# Editing a nanobody against a Rhizobiaceae glutaredoxin domain-containing protein

The nanobody covers a surface where strands, a helix and neighbouring loops meet, mixing charged side chains with hydrophobic ones. This surface belongs to the target, a glutaredoxin domain-containing protein from Rhizobiaceae.

Target sequence: MGWKIVSRPDCKWCTRAKAHLAVRGIDFEEEHLDTLEAQLAFKESTGHDTFPQIWDGDQHVGGFSQLRIHLA

Starting nanobody: QVQLVESGGGLVQAGGSLRLSCAASGRTSSILSMGWFRQAQGKEREFVATIILRAGTTYYTNSVKGRFTISRDDATNTVYLQMNSLKPEDTAIYYCAADTRYTPRGYKKVEAMDYWGQGTQVTVSS

Structure prediction before any mutation:
């Protein structure tokens, strides 16, 4: 299991989170939810409705603020 | 890591009932959904029922709707499958499974599940 980010369009915190991983040389997969329908399906499947949502393997890190703390 | 331990399988006559249990331990706060998949002899493992832990939403495959109920006990990190009106075609090994990372509709996909129990046999005689 590697890193994963779930993101949406026009999300500055998603952009910052990806940059934060890239600067550290951390490869990640991205699920980009580019429609409202996909975003609603994500909320229905996980209970989360804010972006980004980030995983380190099977550990749910949270959003950008949590990522900064996680990698500090 | 997450460990899943299931129990409650057995032999039952058609029309009967069984209740399966799955206790989760370890990093249980990482779990997005927990549920049940089954595998009949000679067939692929298939989705039965899943509950989304954060939202409480439940999902069922069509063939068990109205007969099976998935539920949970948050205090013990245990998920139950109440199986009523059992049919011979429900005969299978039933596996508890959990996903910890989002995949679109991952709650019903075998390949999205990160952790599995060892399985419990359910046999429904005619």
């Amino acid at each position: 299991m590697g890193w994963k980010i779930v993101s949406r369009p026009d999300c500055k915190w998603c952009t910052r989170a990806k940059a934060h991983l890239a600067v550290r040389g951390i490869d990640f997969e991205e699920e980009h939810l580019d429609t409202l329908e996909a975003q609603l399906a994500f909320k229905e499947s996980t209970g989360h409705d804010t972006f980004p949502q980030i995983w380190d393997g099977d550990q749910h890190v949270g959003g950008f603020s949590q990522l900064r703390i996680h990698l500090a | 890591q997450v460990q899943l331990v299931e129990s409650g399988g057995g032999l039952v006559q058609a029309g009967g009932s069984l209740r399966l249990s799955c206790a989760a331990s370890g990093r249980t706060s990482s779990i997005l959904s927990m549920g049940w998949f089954r595998q009949a002899q000679g067939k692929e493992r298939e989705f039965v029922a899943t509950i989304i832990l954060r939202a409480g939403t439940t999902y069922y495959t069509n063939s068990v709707k109205g007969r099976f109920t998935i539920s949970r006990d948050d205090a013990t990190n245990t998920v139950y499958l109440q199986m009523n009106s059992l049919k011979p075609e429900d005969t299978a090994i039933y596996y508890c499974a959990a996903d910890t990372r989002y995949t679109p509709r991952g709650y019903k996909k075998v390949e999205a599940m990160d952790y599995w129990g060892q399985g419990t046999q359910v046999t429904v005689s005619s």

All structures and outcomes here are computed predictions, and none is measured. Residues are numbered sequentially along each chain, without an antibody numbering scheme. Every edit is made to the incumbent, the best binder so far.

Design 1. T103V/D114S is predicted to be beneficial. Both edits lie in CDR3. The binder's T103 only brushes target K4, and valine brushes both target K4 and E31. Serine at 114 rests against target M1 as aspartate did, but without a negative charge. Elsewhere, binder S30 loses its hydrogen bond to the backbone of target D58, and binder L32 and I52 lose some packing. The contacts do not explain the gain, and neither edit can be credited alone. Both carry forward.

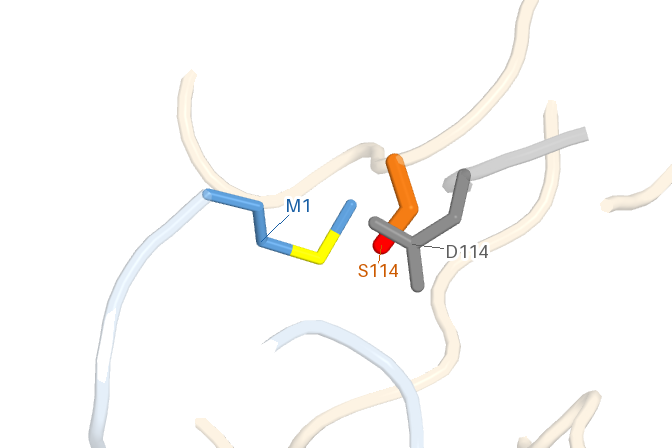
D114S beside target M1, with the old side chain gray, the new one orange and the target's residues blue. Each close-up shows one of several predicted models, with close polar atoms joined by dashes; the text counts only contacts that most of the models share.

Design 2. From what the model says, R54H/A55S likely enhances binding. In CDR2, histidine at 54 lies against target T46 and G47 just as arginine did, and serine at 55 grazes target E44 just as alanine did. A compact, mostly neutral ring may suit the end of this helix better than a long cation, but the unchanged contacts cannot settle that. This design becomes the incumbent.

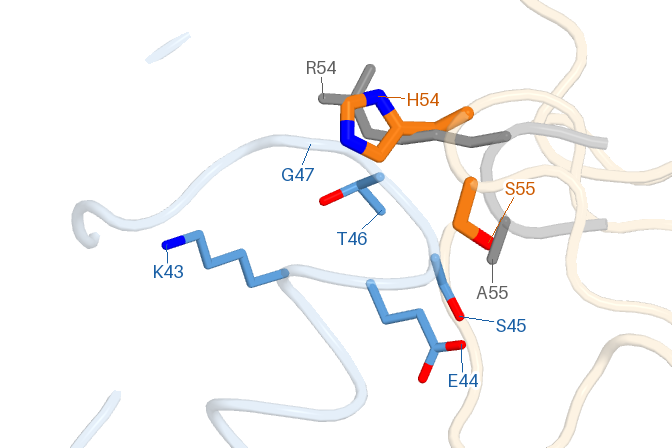
R54H/A55S beside the target stretch from K43 to G47.

Design 3. Per the model, binding after R27A/Y102R moves sharply downward. In the incumbent, R27 of CDR1 only skims target D58 and Q59. Y102 of CDR3 makes a backbone hydrogen bond to target K4 and nestles against target V6, F42, S45 and T46. The variant cannot be placed reliably, so its contacts are unknown. Putting a charge on that largely hydrophobic patch is the likelier cause, and neither edit is kept.

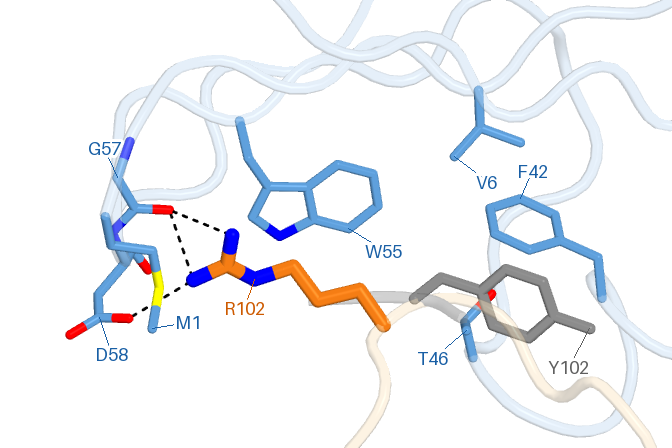
Y102R with target residues including V6, F42, T46 and W55.

Design 4. V103T is a predicted gain for binding. Where valine merely brushes target K4, the restored threonine forms a hydrogen bond with it. The two side chains are similar in size, so the hydroxyl probably makes the difference. This also hints that T103V did not drive the gain in design 1, although CDR2 has changed since. The incumbent now carries R54H/A55S/D114S.

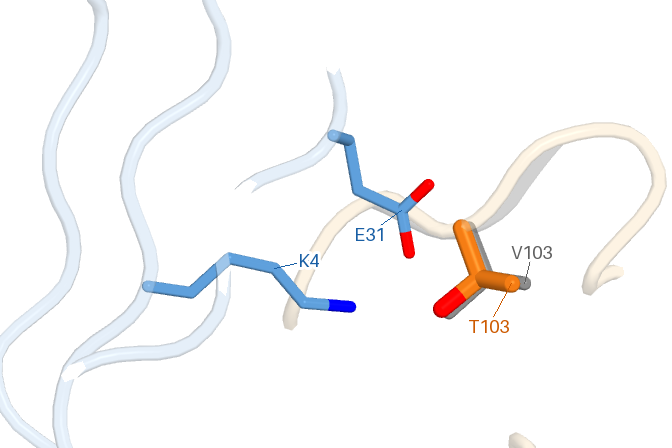
V103T with target K4 and E31.

Design 5. For mutant S55Q/P104T, predicted target binding is greatly diminished. Position 55 trades a faint contact with target E44 for one with target T46. In CDR3, P104 leans on target E31, whereas threonine finds no lasting partner. Binder Y102 gains target E31 but loses V6, and binder R101 leaves target G57. Proline may hold the loop in shape, though its role is not isolated here. The incumbent stays.

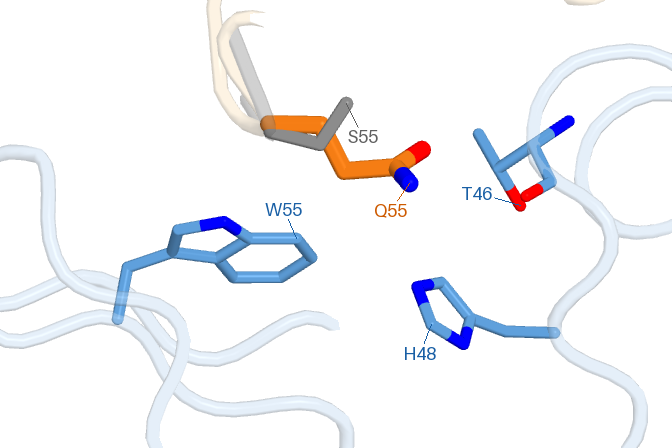
S55Q with target T46, H48 and W55, the old binder overlaid on the new pose.

Design 6. Modelled engagement of the target by T57R/Y102V wanes steeply. T57 in CDR2 hydrogen-bonds to and rests on target E44, while binder Y102 now reaches target W55 as well as its earlier partners. No dependable pose emerges for the variant. Arginine might seem a natural match for glutamate, but valine is probably too short to cover the tyrosine's patch, and either edit could do harm. Both are dropped.

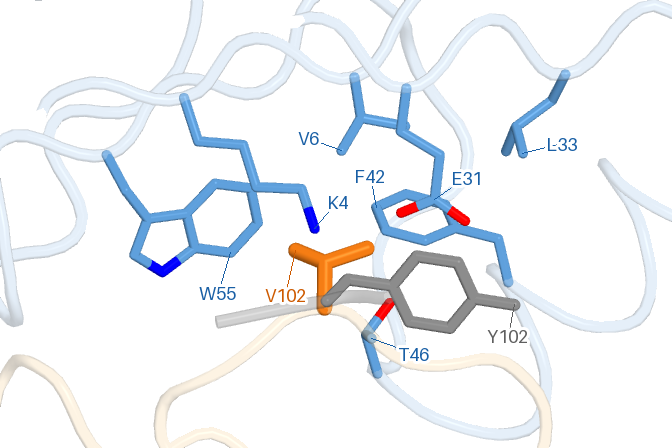
Y102V with target residues including K4, V6, F42 and W55.

Design 7. The computed verdict on Y102P is strongly detrimental. This edit alone leaves the binder without a reliable placement. Proline lacks the aromatic ring that lies among target V6, F42 and W55. It also constrains the backbone and has no amide hydrogen, which may disrupt the backbone bond to target K4. Position 102 evidently matters, though ring and backbone effects cannot be separated. Tyrosine stays.

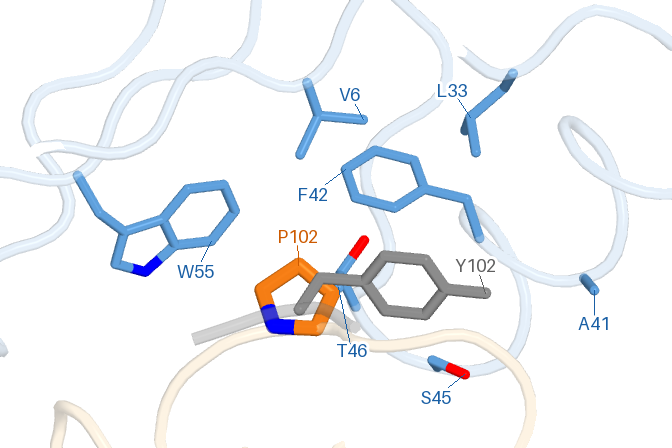
Y102P with target residues including V6, F42, S45 and W55.

Design 8. The model suggests that H54R/R101K greatly diminishes binding. Arginine at 54 keeps target T46 and G47 and adds S45. In CDR3, lysine at 101 retains the hydrogen bond to the backbone of target G2 and the packing against target K4, W55 and G57. However, it loses arginine's salt bridge to target E29 and its contact with target M1, while binder Y102 slips off target V6. Arginine's reach and broad guanidinium group may matter beyond its charge, though H54R also undoes part of design 2. Neither edit is kept.

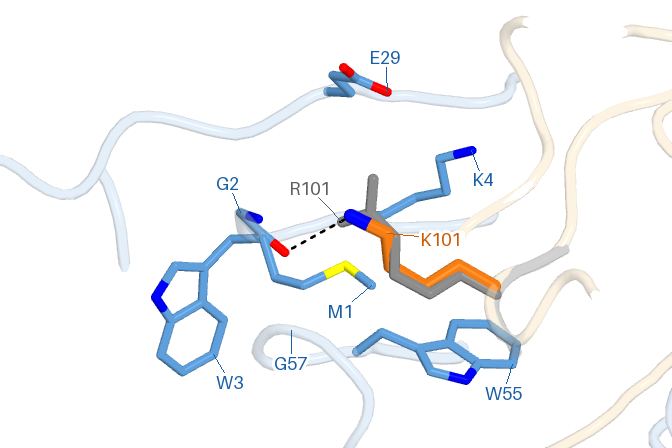
R101K with target residues including M1, G2, K4, E29 and W55.

Design 9. Relative to the incumbent, predicted binding after Y102R/S114G falls a long way. Binder S114 only grazes target M1 at this stage, whereas binder Y102 covers the hydrophobic patch. As in design 3, arginine at 102 comes with no trustworthy pose, which points to the shared edit without clearing glycine. The incumbent holds.

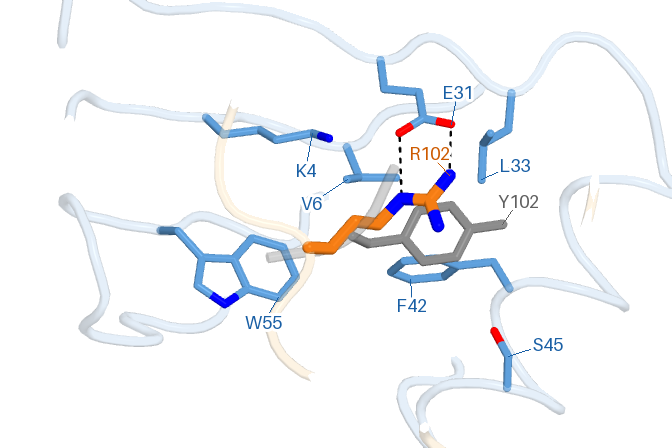
Y102R with target residues including K4, E31, F42 and W55.

Design 10. Y102H/Y115K is a large predicted loss for binding. Y115 in CDR3 hydrogen-bonds to and lies against target D58. Lysine could in principle pair with that aspartate, but the pose is too uncertain to tell. Histidine keeps a ring at 102, though a smaller, more polar one that may suit target V6 and F42 poorly. Both edits are discarded.

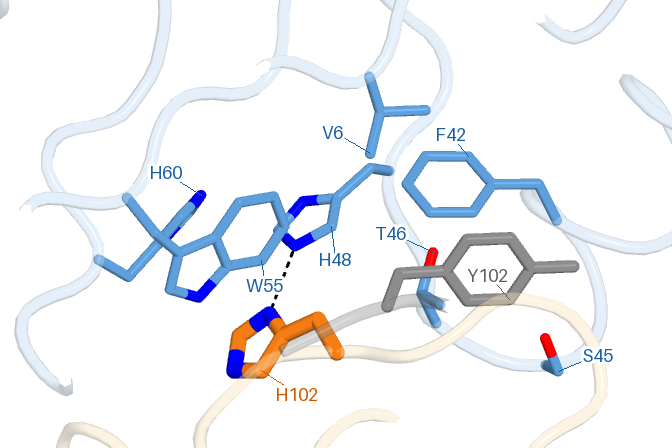
Y102H with target residues including V6, F42, T46 and W55.

Design 11. In mutant R27H/T103R, modelled target binding is much diminished. Position 27 loses its faint contact with target Q59. Arginine at 103 gains a salt bridge to target E29, but replaces the hydrogen bond to target K4 with a close approach of like charges. Binder R101 moves away from the charge of target K4 and off target G57, and binder Y102 loses target V6. The new salt bridge seems to come at the cost of the loop's fit. The incumbent remains.

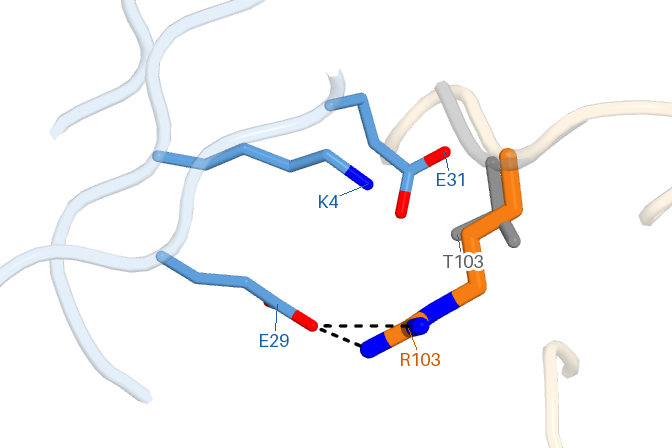
T103R with target K4, E29 and E31.

Design 12. Predicted engagement by Y102N/P104I drops severely. The edits remove both the ring on the target's hydrophobic patch and the proline against target E31, and the model finds no convincing placement. Small, polar asparagine probably cannot replace the ring, and isoleucine may loosen the loop. Neither carries forward.

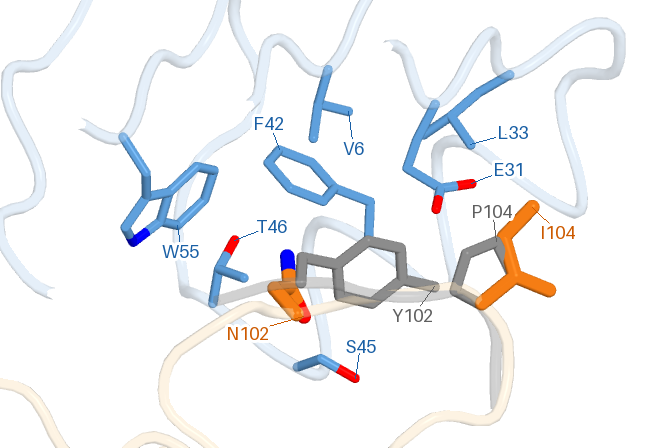
Y102N/P104I overlaid on the earlier design's pose, with target residues including V6, E31, F42 and W55.

Design 13. The model judges R27Y/Y115D detrimental. Tyrosine at 27 skims target Q59 as arginine did. Aspartate at 115 loses the hydrogen bond and packing that tyrosine made with target D58. That loss, perhaps with repulsion between the two carboxylates, is the likelier explanation. The incumbent is unchanged.

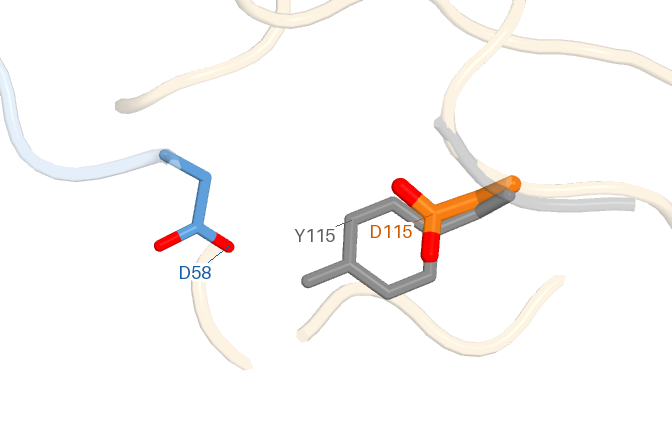
Y115D with target D58.

Design 14. Going by the model, R27N/L32K likely weakens binding a great deal. In CDR1, R27 has only a glancing contact with target Q59, while L32 sits against target T46. The variant has no credible pose. A lysine may be costly to bury where leucine packs, although the edits are not tested apart. Both are set aside.

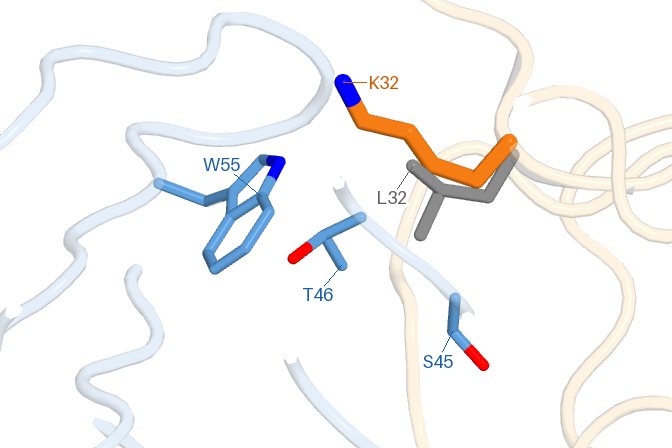
L32K overlaid on the earlier design's pose, with target S45 and T46.

Design 15. Per the model, binding after S30T/S114G moves far below the incumbent's. S30 in CDR1 lightly touches target D58, and binder S114 lightly touches target M1. Neither replacement holds a contact, and binder R101 stops packing against target K4. Glycine may make CDR3 too flexible, but such small contact changes hardly explain so large a fall. Both serines stay.

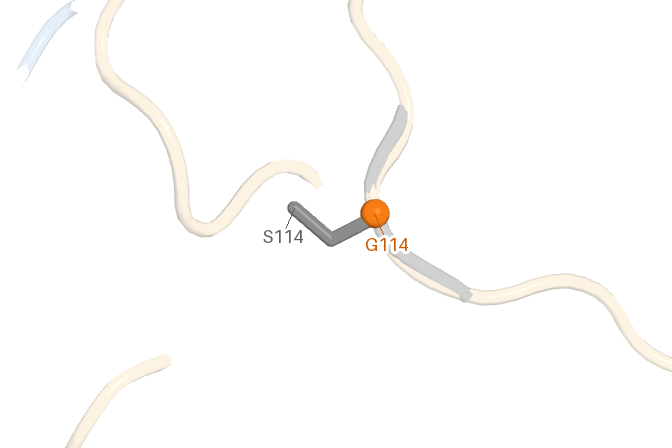
S114G with the old binder overlaid on the new pose and no target residue near enough to draw.

Design 16. L32T/Y59R is a heavy loss for predicted binding. Binder L32 rests on target T46, Y59 of CDR2 just reaches target E44, and the variant cannot be positioned with confidence. Together with design 14, this suggests that position 32 prefers a hydrophobic side chain, though each result involves a second edit. Neither edit is adopted.

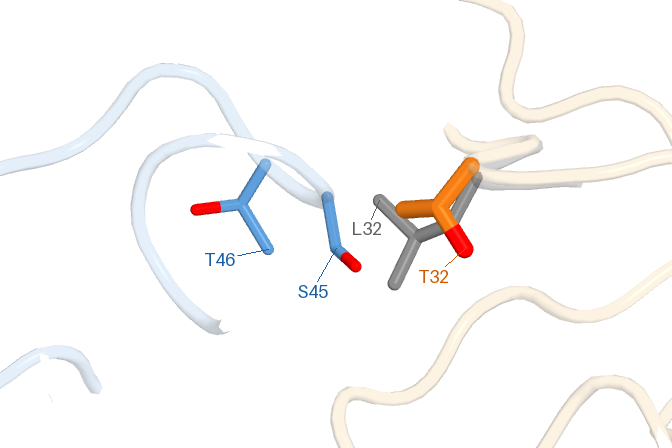
L32T overlaid on the earlier design's pose, with target S45 and T46.

The best overall is design 4, which differs from the start by R54H/A55S/D114S. Its interface is confidently modelled, and it is predicted to bind far better than the starting nanobody.

Final sequence: QVQLVESGGGLVQAGGSLRLSCAASGRTSSILSMGWFRQAQGKEREFVATIILHSGTTYYTNSVKGRFTISRDDATNTVYLQMNSLKPEDTAIYYCAADTRYTPRGYKKVEAMSYWGQGTQVTVSS

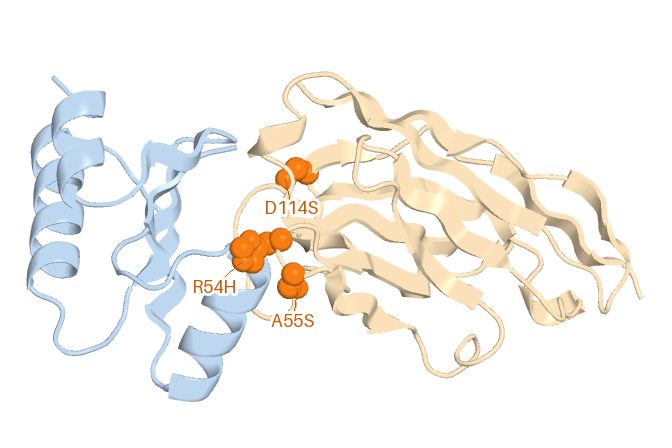
The final complex, with the target pale blue, the binder pale orange and the side chains of R54H/A55S/D114S as orange spheres.

The predictions favor an interface carried by the binder's CDR3. They favor tyrosine at 102 against target V6, F42 and W55, with its backbone bonded to target K4, and threonine at 103 to hydrogen-bond with that same lysine. Paired edits suggest keeping arginine at 101 for target E29, proline at 104 against target E31, and tyrosine at 115 for target D58. Binder T100, never edited, also bonds to target W55 and D58.

Around the target's helix, the favored binder offers hydrophobic L32 and I52, compact H54 and hydrogen-bonding T57, with serines at 55 and 114 on the interface's edges. The predictions argue against replacing binder Y102. Less directly, they disfavor a positive charge at 103, a negative one at 115, a polar residue at 32 and glycine at 114.